# Reading a Helical Binder Interface, One Replacement at a Time

The target was a DUF3859 domain-containing protein from Lentisphaera, and the binder was an 82-residue minibinder built from three helices. Every structure and every effect on binding described here is a model's reasonable estimate; nothing was measured in a laboratory.

Target sequence: MARKKTTFKMLSYGVHSHWDKSSKELPKLKKFTWQIPARLNIEFGYVLNIKQARGKKLEFIIDHPDFIDEKTGDTAAPFRGEMYIRSNDWDFFLGDTLWSPIEDKVGTWTLTTKIEGETLVQKRFTITEDQGQFSDWKI

Starting binder sequence: MKSKEEKKEILEEFLRRIALIFRYAMKEAKEVYEELKEAAEDDEDKEFFSEELVKNAIKNLLEKMEENLEKAYEKYIKKLKQ

The two are predicted to dock like this:
């Protein structure tokens, strides 16, 4: 009996509505874009659909610009985490919500997802100060 | 209550809002097209690329168009009733 192979695809990327951590729903996408405005409460990231990976270890890394971790007073380390996958058909969101101070969040944010040590996605979002280049529909 | 001239002016404002909605939608569609084209062609990014990503990008754009068109129509009707 042949084992089913792990597969994945990206379902969305960009700016999302504010994530409600009490909600079981994924954040609602506002705009597909790799260019993110440096605004408070902007949530950005991507969603992957991952198949046939139940029981495998998922690791994620968010490499961000240098800013100070207010709890430690030191430069904040990359955000990291890991989990074991519980479903053979699963939608995984990786991202972050921008917070104060906003100015030190400007720059390149590299989001990496790995399964069993192998990189599935490594993608850069660019957070920029220039609010005039990110346009919402002004109707 | 409202004259023909007033109703015509309200209608013209509504039509201008519709034109703006399509203009913004086309601009965003072009931006997303370029990003998806790059993802489909890049050796690393093409591993996560799929027709479903394209479908979801189209769906997102269509939903925003619908929401904005509904709001524009609601404003039009509200002005006619005032």
């Amino acid at each position: 009996m042949a084992r089913k192979k792990t597969t994945f695809k990206m379902l969305s990327y960009g700016v999302h509505s504010h994530w409600d951590k009490s909600s079981k729903e994924l954040p609602k996408l506002k705009k597909f874009t790799w260019q993110i405005p440096a605004r408070l409460n902007i949530e950005f990231g991507y969603v992957l659909n991952i198949k046939q990976a139940r029981g495998k270890k998922l690791e994620f890394i968010i490499d961000h610009p240098d800013f100070i971790d207010e709890k430690t007073g030191d430069t904040a380390a990359p955000f990291r985490g890991e989990m074991y996958i519980r479903s053979n058909d699963w939608d995984f969101f990786l991202g972050d919500t921008l917070w104060s101070p906003i100015e030190d969040k400007v720059g390149t944010w590299t989001l990496t997802t790995k399964i069993e040590g192998e990189t599935l996605v490594q993608k850069r979002f660019t957070i920029t100060e220039d609010q005039g280049q990110f346009s919402d529909w002004k109707i | 209550m409202k004259s023909k001239e007033e109703k015509k002016e309200i209608l013209e404002e509504f039509l201008r809002r519709i034109a703006l909605i399509f203009r913004y939608a086309m601009k965003e569609a072009k931006e997303v097209y370029e990003e998806l084209k790059e993802a489909a062609e890049d050796d690393e990014d093409k591993e996560f690329f799929s027709e479903e990503l394209v479908k979801n990008a189209i769906k997102n754009l269509l939903e925003k168009m619908e929401e904005n068109l509904e709001k524009a129509y609601e404003k039009y009707i509200k002005k006619l009733k005032q």

The binder lay across target strands containing Phe8 to Tyr13, Lys30 to Phe32 and Leu120 to Arg124, and against the loop from Ser135 to Ile139. This surface mixed aromatic residues with many lysines.

In helix 1 of the binder, Ile21 and Tyr24 met target Trp137 and Ile139, Glu31 paired with Lys31, and Glu35 hydrogen-bonded to Tyr13. In helix 2, Asp45 formed a salt bridge with Lys123, and Phe48 sat against Phe8, Met10 and Val121. In helix 3, Leu53 and Ala57 covered Phe32, while Leu61 and Met65 rested on Trp137. The side chains of Asn56 and Lys64 hydrogen-bonded to the backbone of Leu11 and Lys30.

## K46G

This variant replaced Lys46, in helix 2 of the binder, with glycine. Its predicted affinity was far lower, so the starting design remained the running best. Lys46 had made no lasting contact with the target, and the model could not place the variant reliably. The contacts therefore did not explain the fall. One possible reason is that glycine loosens a helix.

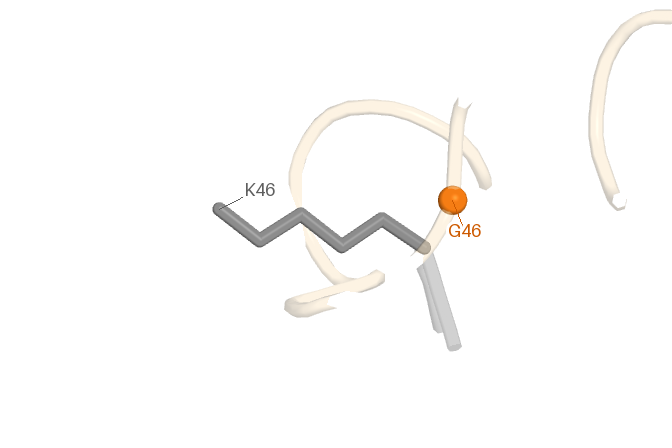
In these close-ups the old side chain is gray, the new one orange and the target's residues blue; this one shows K46G, with no target residue near enough to draw. These views use one predicted model apiece and draw its polar contacts as dashes; a bond that most other predictions lack is treated as absent in the text.

## E52D and N56M

Both replacements were in helix 3. The variant was predicted to bind much more weakly, and the running best was unchanged. Glu52 had formed a salt bridge with target Lys9 and rested on Leu11, while the Asn56 side chain had hydrogen-bonded to Leu11's backbone. The new pose was too uncertain to read. Aspartate is shorter than glutamate, and methionine lacks asparagine's amide, so either change may have cost a polar contact. The pair cannot be separated.

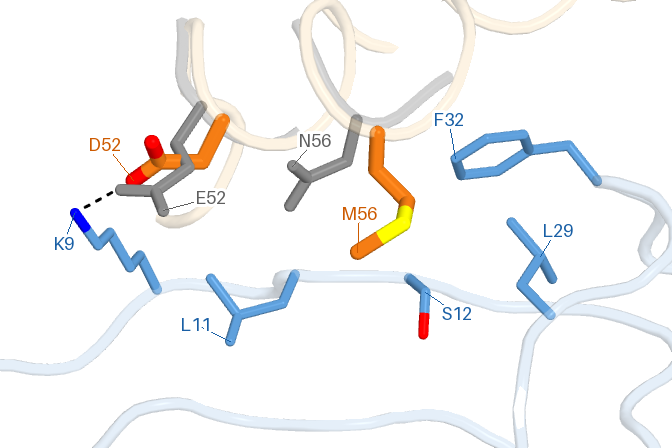
E52D and N56M, with target residues Lys9, Leu11, Ser12, Leu29 and Phe32.

## A25I and N60F

Here Ala25 in helix 1 and Asn60 in helix 3 both became larger and hydrophobic. The variant came out far behind in the prediction and was not kept. Ala25 had touched target Trp137; Asn60 had rested on Phe32 and hydrogen-bonded through its side chain to Leu29's backbone. No trustworthy new pose emerged. Added bulk at a close-packed surface is a plausible cause, but the test does not show which position mattered.

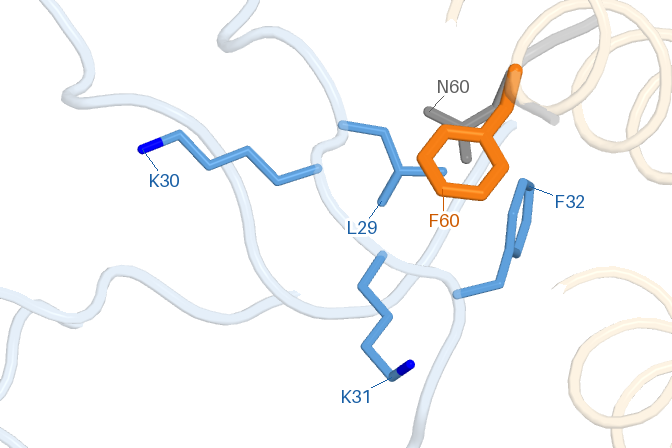
N60F, with target residues Leu29, Lys30, Lys31 and Phe32.

## E28P and E35L

Two glutamates of helix 1 were replaced, one by proline and one by leucine. Predicted affinity dropped sharply, leaving the running best in place. Glu28 had hydrogen-bonded to target Trp137 and touched Lys31. Glu35 had hydrogen-bonded to Tyr13 and lain against Tyr13, Thr33 and Trp34. The variant had no dependable pose. Proline tends to disrupt helices and leucine cannot replace an acid's hydrogen bond, so both are suspects.

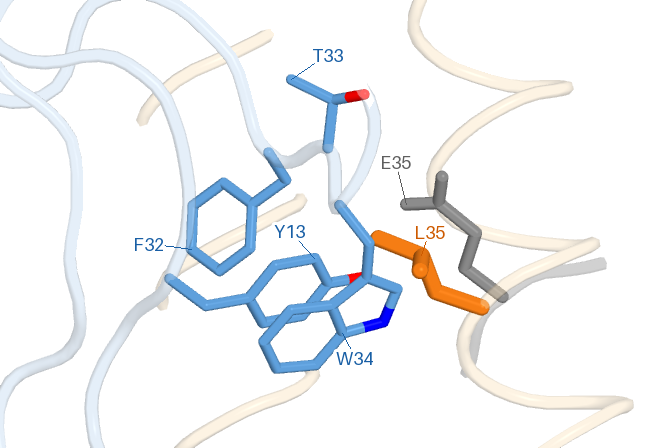
E35L, with the variant laid onto the earlier design's pose and target residues Tyr13, Phe32, Thr33 and Trp34.

## E38R

This replacement, near the end of helix 1, reversed a charge. The variant was predicted to bind more tightly and became the running best, so Arg38 was carried forward. Glu38 had made no lasting contact with the target. Arg38 hydrogen-bonded to Tyr13 and rested on Trp34, although it also came close to Lys123, which has the same charge. The likely reason is that a long, polar side chain added contacts that outweighed this repulsion.

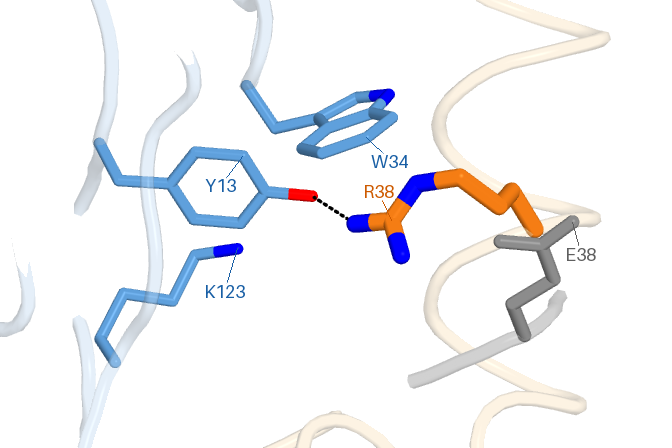
E38R, with target residues Tyr13, Trp34 and Lys123.

## A25G and A57L

One alanine shrank in helix 1 while another grew in helix 3. The variant came out behind in the prediction, and the running best stood. Gly25 had little contact left with target Trp137, whereas Leu57 still covered Phe32, as Ala57 had. Elsewhere, Lys27 lost a hydrogen bond to Ser135 and Glu35 lost its contact with Trp34. Leucine's extra size may have shifted the fit, but the pair leaves the cause open.

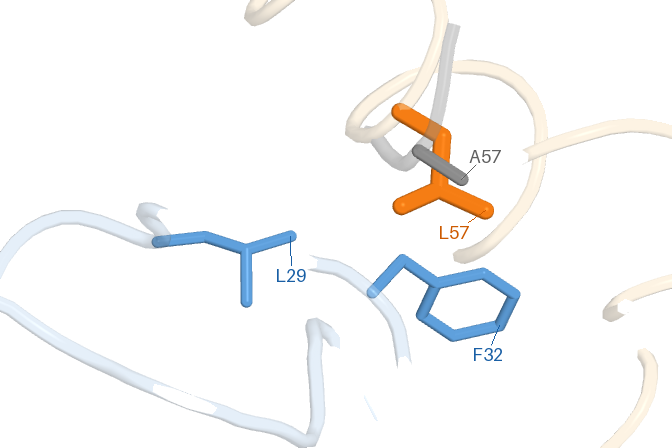
A57L, with target residues Leu29 and Phe32.

## R17E and L36I

Both replacements were in helix 1. Predicted affinity was essentially unchanged, and the variant was not adopted. Arg17 had barely reached target Ile139, while Glu17 rested on it; Ile36 covered Phe32 just as Leu36 had. Leucine and isoleucine are similar in size and greasiness, which fits the flat result at position 36. Because the changes were made together, small opposing effects could be hidden.

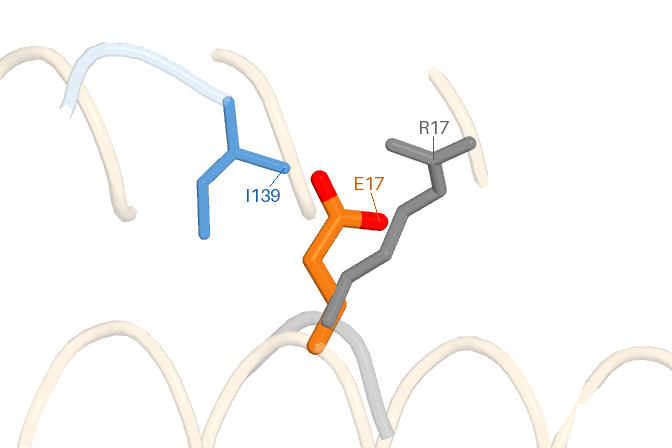
R17E, with target residue Ile139.

## E35R

Glu35, in helix 1, was replaced on its own by arginine. The variant was predicted to bind far more weakly and was set aside. Arg35 was not idle: it hydrogen-bonded to target Thr33 and to Phe32's backbone. But the hydrogen bond to Tyr13 and the contact with Trp34 were gone, and Arg38 also lost Trp34. A plausible reason is that a positive charge suits this lysine-rich surface less well than a negative one.

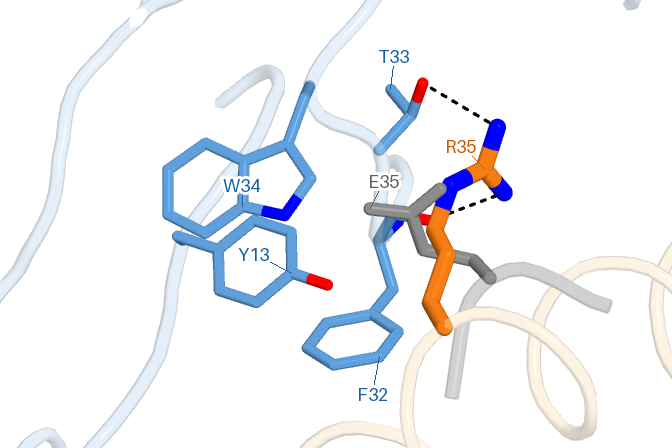
E35R, with target residues Tyr13, Phe32, Thr33 and Trp34.

## E31D and E35S

Two acidic positions in helix 1 received shorter side chains. The variant fell far behind in the prediction, and the running best did not change. Asp31 kept the salt bridge with target Lys31. Ser35 hydrogen-bonded to Phe32's backbone through its side chain and to Tyr13 through its own backbone, but lost contact with Thr33 and Trp34. Serine's small size and lack of charge may explain much of the drop, though E31D cannot be excluded.

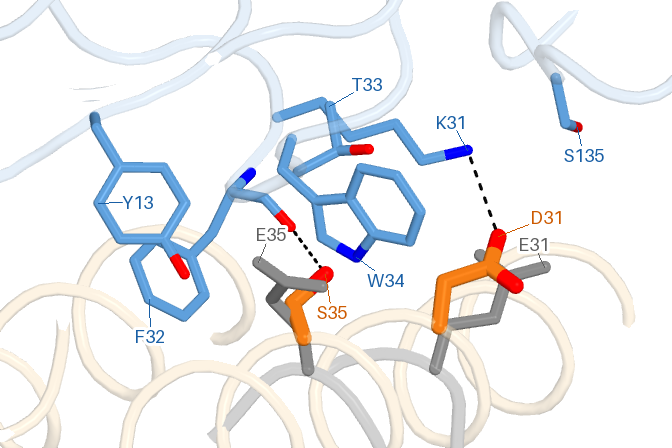
E31D and E35S, with target residues Tyr13, Lys31, Phe32, Thr33, Trp34 and Ser135.

## I21S and E35L

This variant made one helix 1 position polar and another greasy. Predicted affinity was again far lower, and neither replacement was kept. Ile21 had rested on target Ile139, and Glu35 had held its hydrogen bond to Tyr13. The new pose could not be trusted. Serine offers less hydrophobic surface to Ile139, and leucine cannot make the acid's hydrogen bond; the two losses cannot be weighed separately.

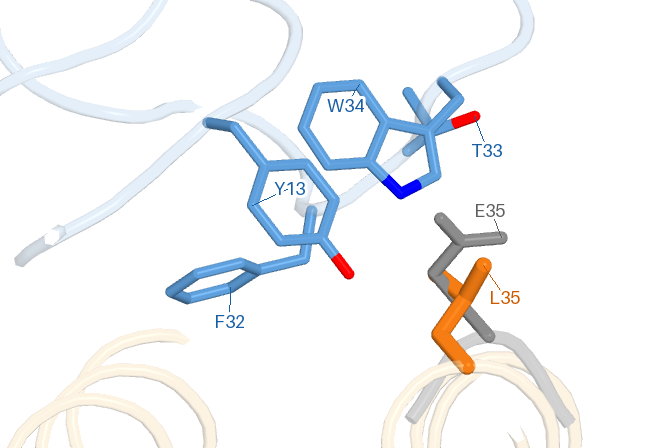
E35L, with target residues Tyr13, Phe32, Thr33 and Trp34.

## L53I

Leu53, in helix 3, was replaced by its close relative isoleucine. The prediction showed no meaningful difference, so the running best was retained. Ile53 still covered target Ser12, Tyr13 and Phe32, and added Met10 and Leu11. Against that, Asp45 lost its packing on Lys123 and Phe48 its contact with Tyr13. Similar size and hydrophobicity probably made the two residues nearly interchangeable.

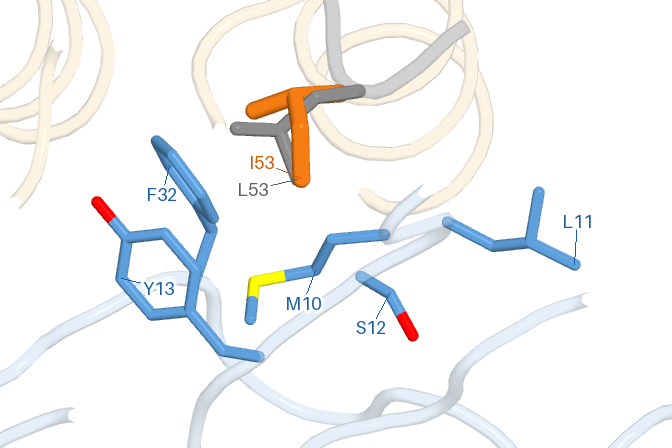
L53I, with target residues Met10, Leu11, Ser12, Tyr13 and Phe32.

## R38L

This replacement put leucine at position 38 of helix 1, where the running best had arginine. The variant was predicted to bind more weakly and was rejected. Leu38 lost the hydrogen bond to target Tyr13 and only grazed Trp34, even though the nearby like charge of Lys123 no longer mattered. Leucine is shorter than arginine and cannot hydrogen-bond through its side chain, which probably accounts for the loss.

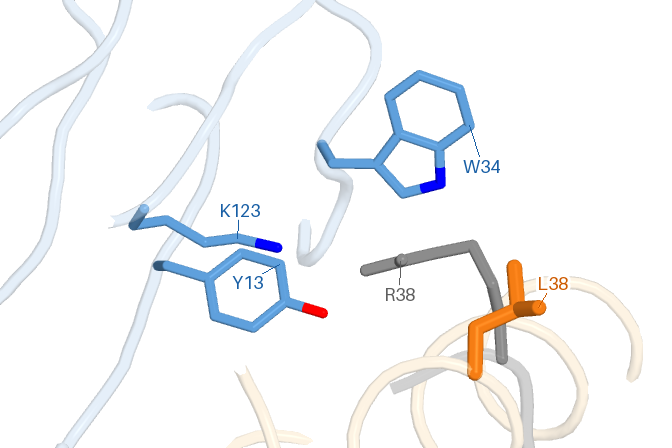
R38L, with target residues Tyr13, Trp34 and Lys123.

## A39Q and D45M

Ala39, at the end of helix 1, became larger and polar, while Asp45 in helix 2 lost its charge. The variant came out far behind in the prediction and was dropped. Ala39 had only brushed target Tyr13, but Asp45 had formed a salt bridge with Lys123. No reliable pose was available. Methionine cannot form that salt bridge, a likely cost, but A39Q may have contributed as well.

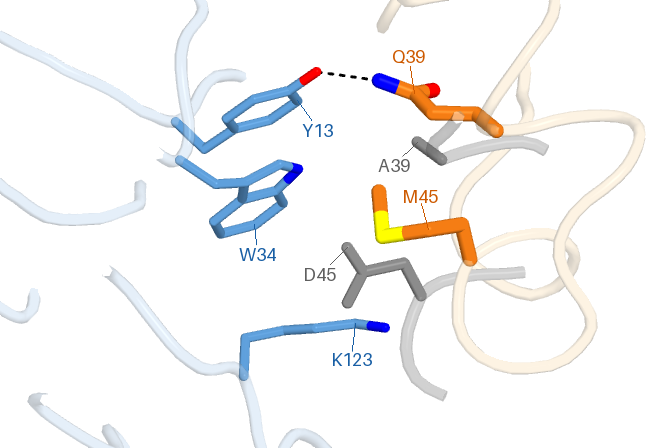
A39Q and D45M, with target residues Tyr13, Trp34 and Lys123.

## A25G and N60A

Both positions, one in helix 1 and one in helix 3, received smaller residues. Predicted affinity was higher, and the variant became the running best, carrying both replacements forward. Gly25 barely met target Trp137. Ala60 gave up the hydrogen bond to Leu29's backbone but still rested on Leu29. Elsewhere, Glu67 gained a salt bridge with Lys30, and Phe48 touched Phe8. Small side chains may have allowed a better fit, though the pair does not show which one helped.

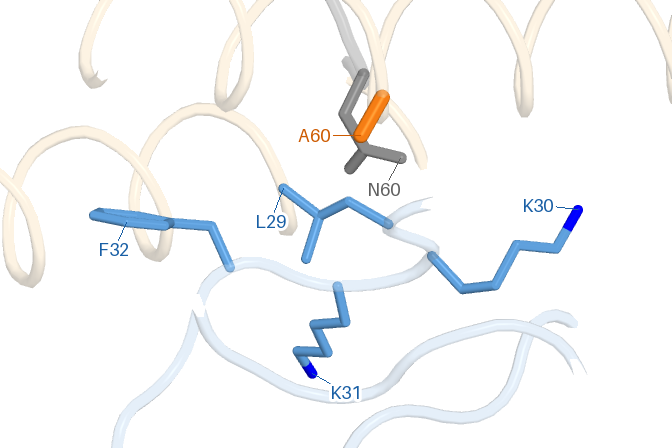
N60A, with target residues Leu29, Lys30, Lys31 and Phe32.

## M1G and A39Q

One replacement was at the binder's loose first residue, the other at the end of helix 1. The variant was predicted to bind far more weakly, and the running best held. Residue 1 touched nothing on the target before or after. Gln39 actually gained a hydrogen bond to Tyr13, while Lys27 lost one to Ser135 and Tyr24 lost contact with Lys138. These contacts do not clearly explain so large a drop.

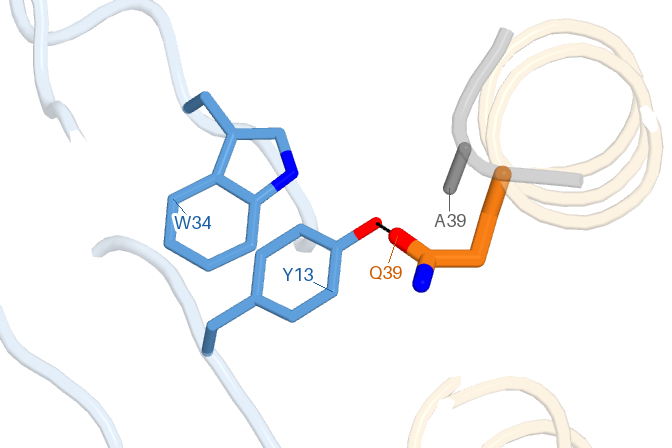
A39Q, with target residues Tyr13 and Trp34.

## K46G, on the updated design

The helix 2 glycine was tried again, now alongside Arg38, Gly25 and Ala60. Once more it came out far behind in the prediction and was not kept. This time the pose was readable, and residue 46 still made no lasting contact with the target. Lys27 lost its hydrogen bond to Ser135, but Glu35 gained one to Trp34, so the contacts do not settle the matter. A loosened helix remains a possible reason.

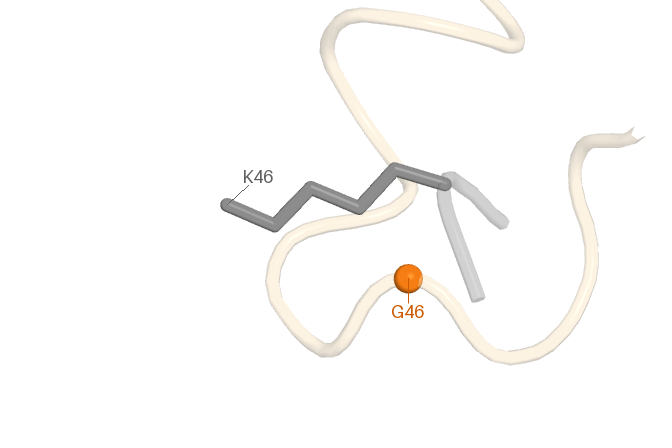
K46G, with the old binder laid onto the new pose and no target residue near enough to draw.

## The overall best design

The best design combined E38R, A25G and N60A, and its predicted affinity was far higher than that of the starting design.

Final binder sequence: MKSKEEKKEILEEFLRRIALIFRYGMKEAKEVYEELKRAAEDDEDKEFFSEELVKNAIKALLEKMEENLEKAYEKYIKKLKQ

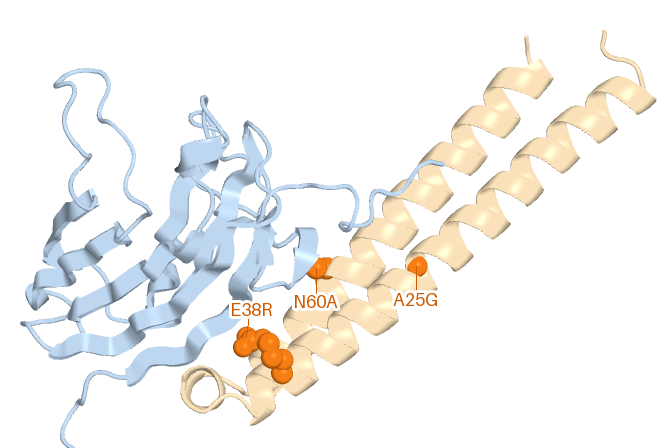
The whole final complex, with the target pale blue, the binder pale orange and the side chains that differ from the start shown as orange spheres.

## What this target wants from a binder

The predictions favored glutamate at position 35, facing target Tyr13 and Trp34. Arginine failed there on its own, and leucine and serine failed in combinations. At position 38 they favored arginine, which did better than glutamate or leucine in single replacements.

Hydrophobic side chains suited the area around Phe32. Leucine and isoleucine performed alike at position 53, and apparently at 36. Small residues at 25 and 60 were favored as a pair, while large ones there did badly together. Leucine at 57 remains doubtful, because it was tested only alongside A25G.

Acids suited the target's lysines: in the final model, Glu31, Asp45 and Glu67 paired with Lys31, Lys123 and Lys30. Keeping Asp45, Glu52 and Asn56 looks prudent, though each was tested only in a pair. The predictions also advise against glycine at 46, which failed twice, and urge caution with glutamine at 39, which failed in two different pairs. Both are reminders that a residue's visible contacts do not tell the whole story.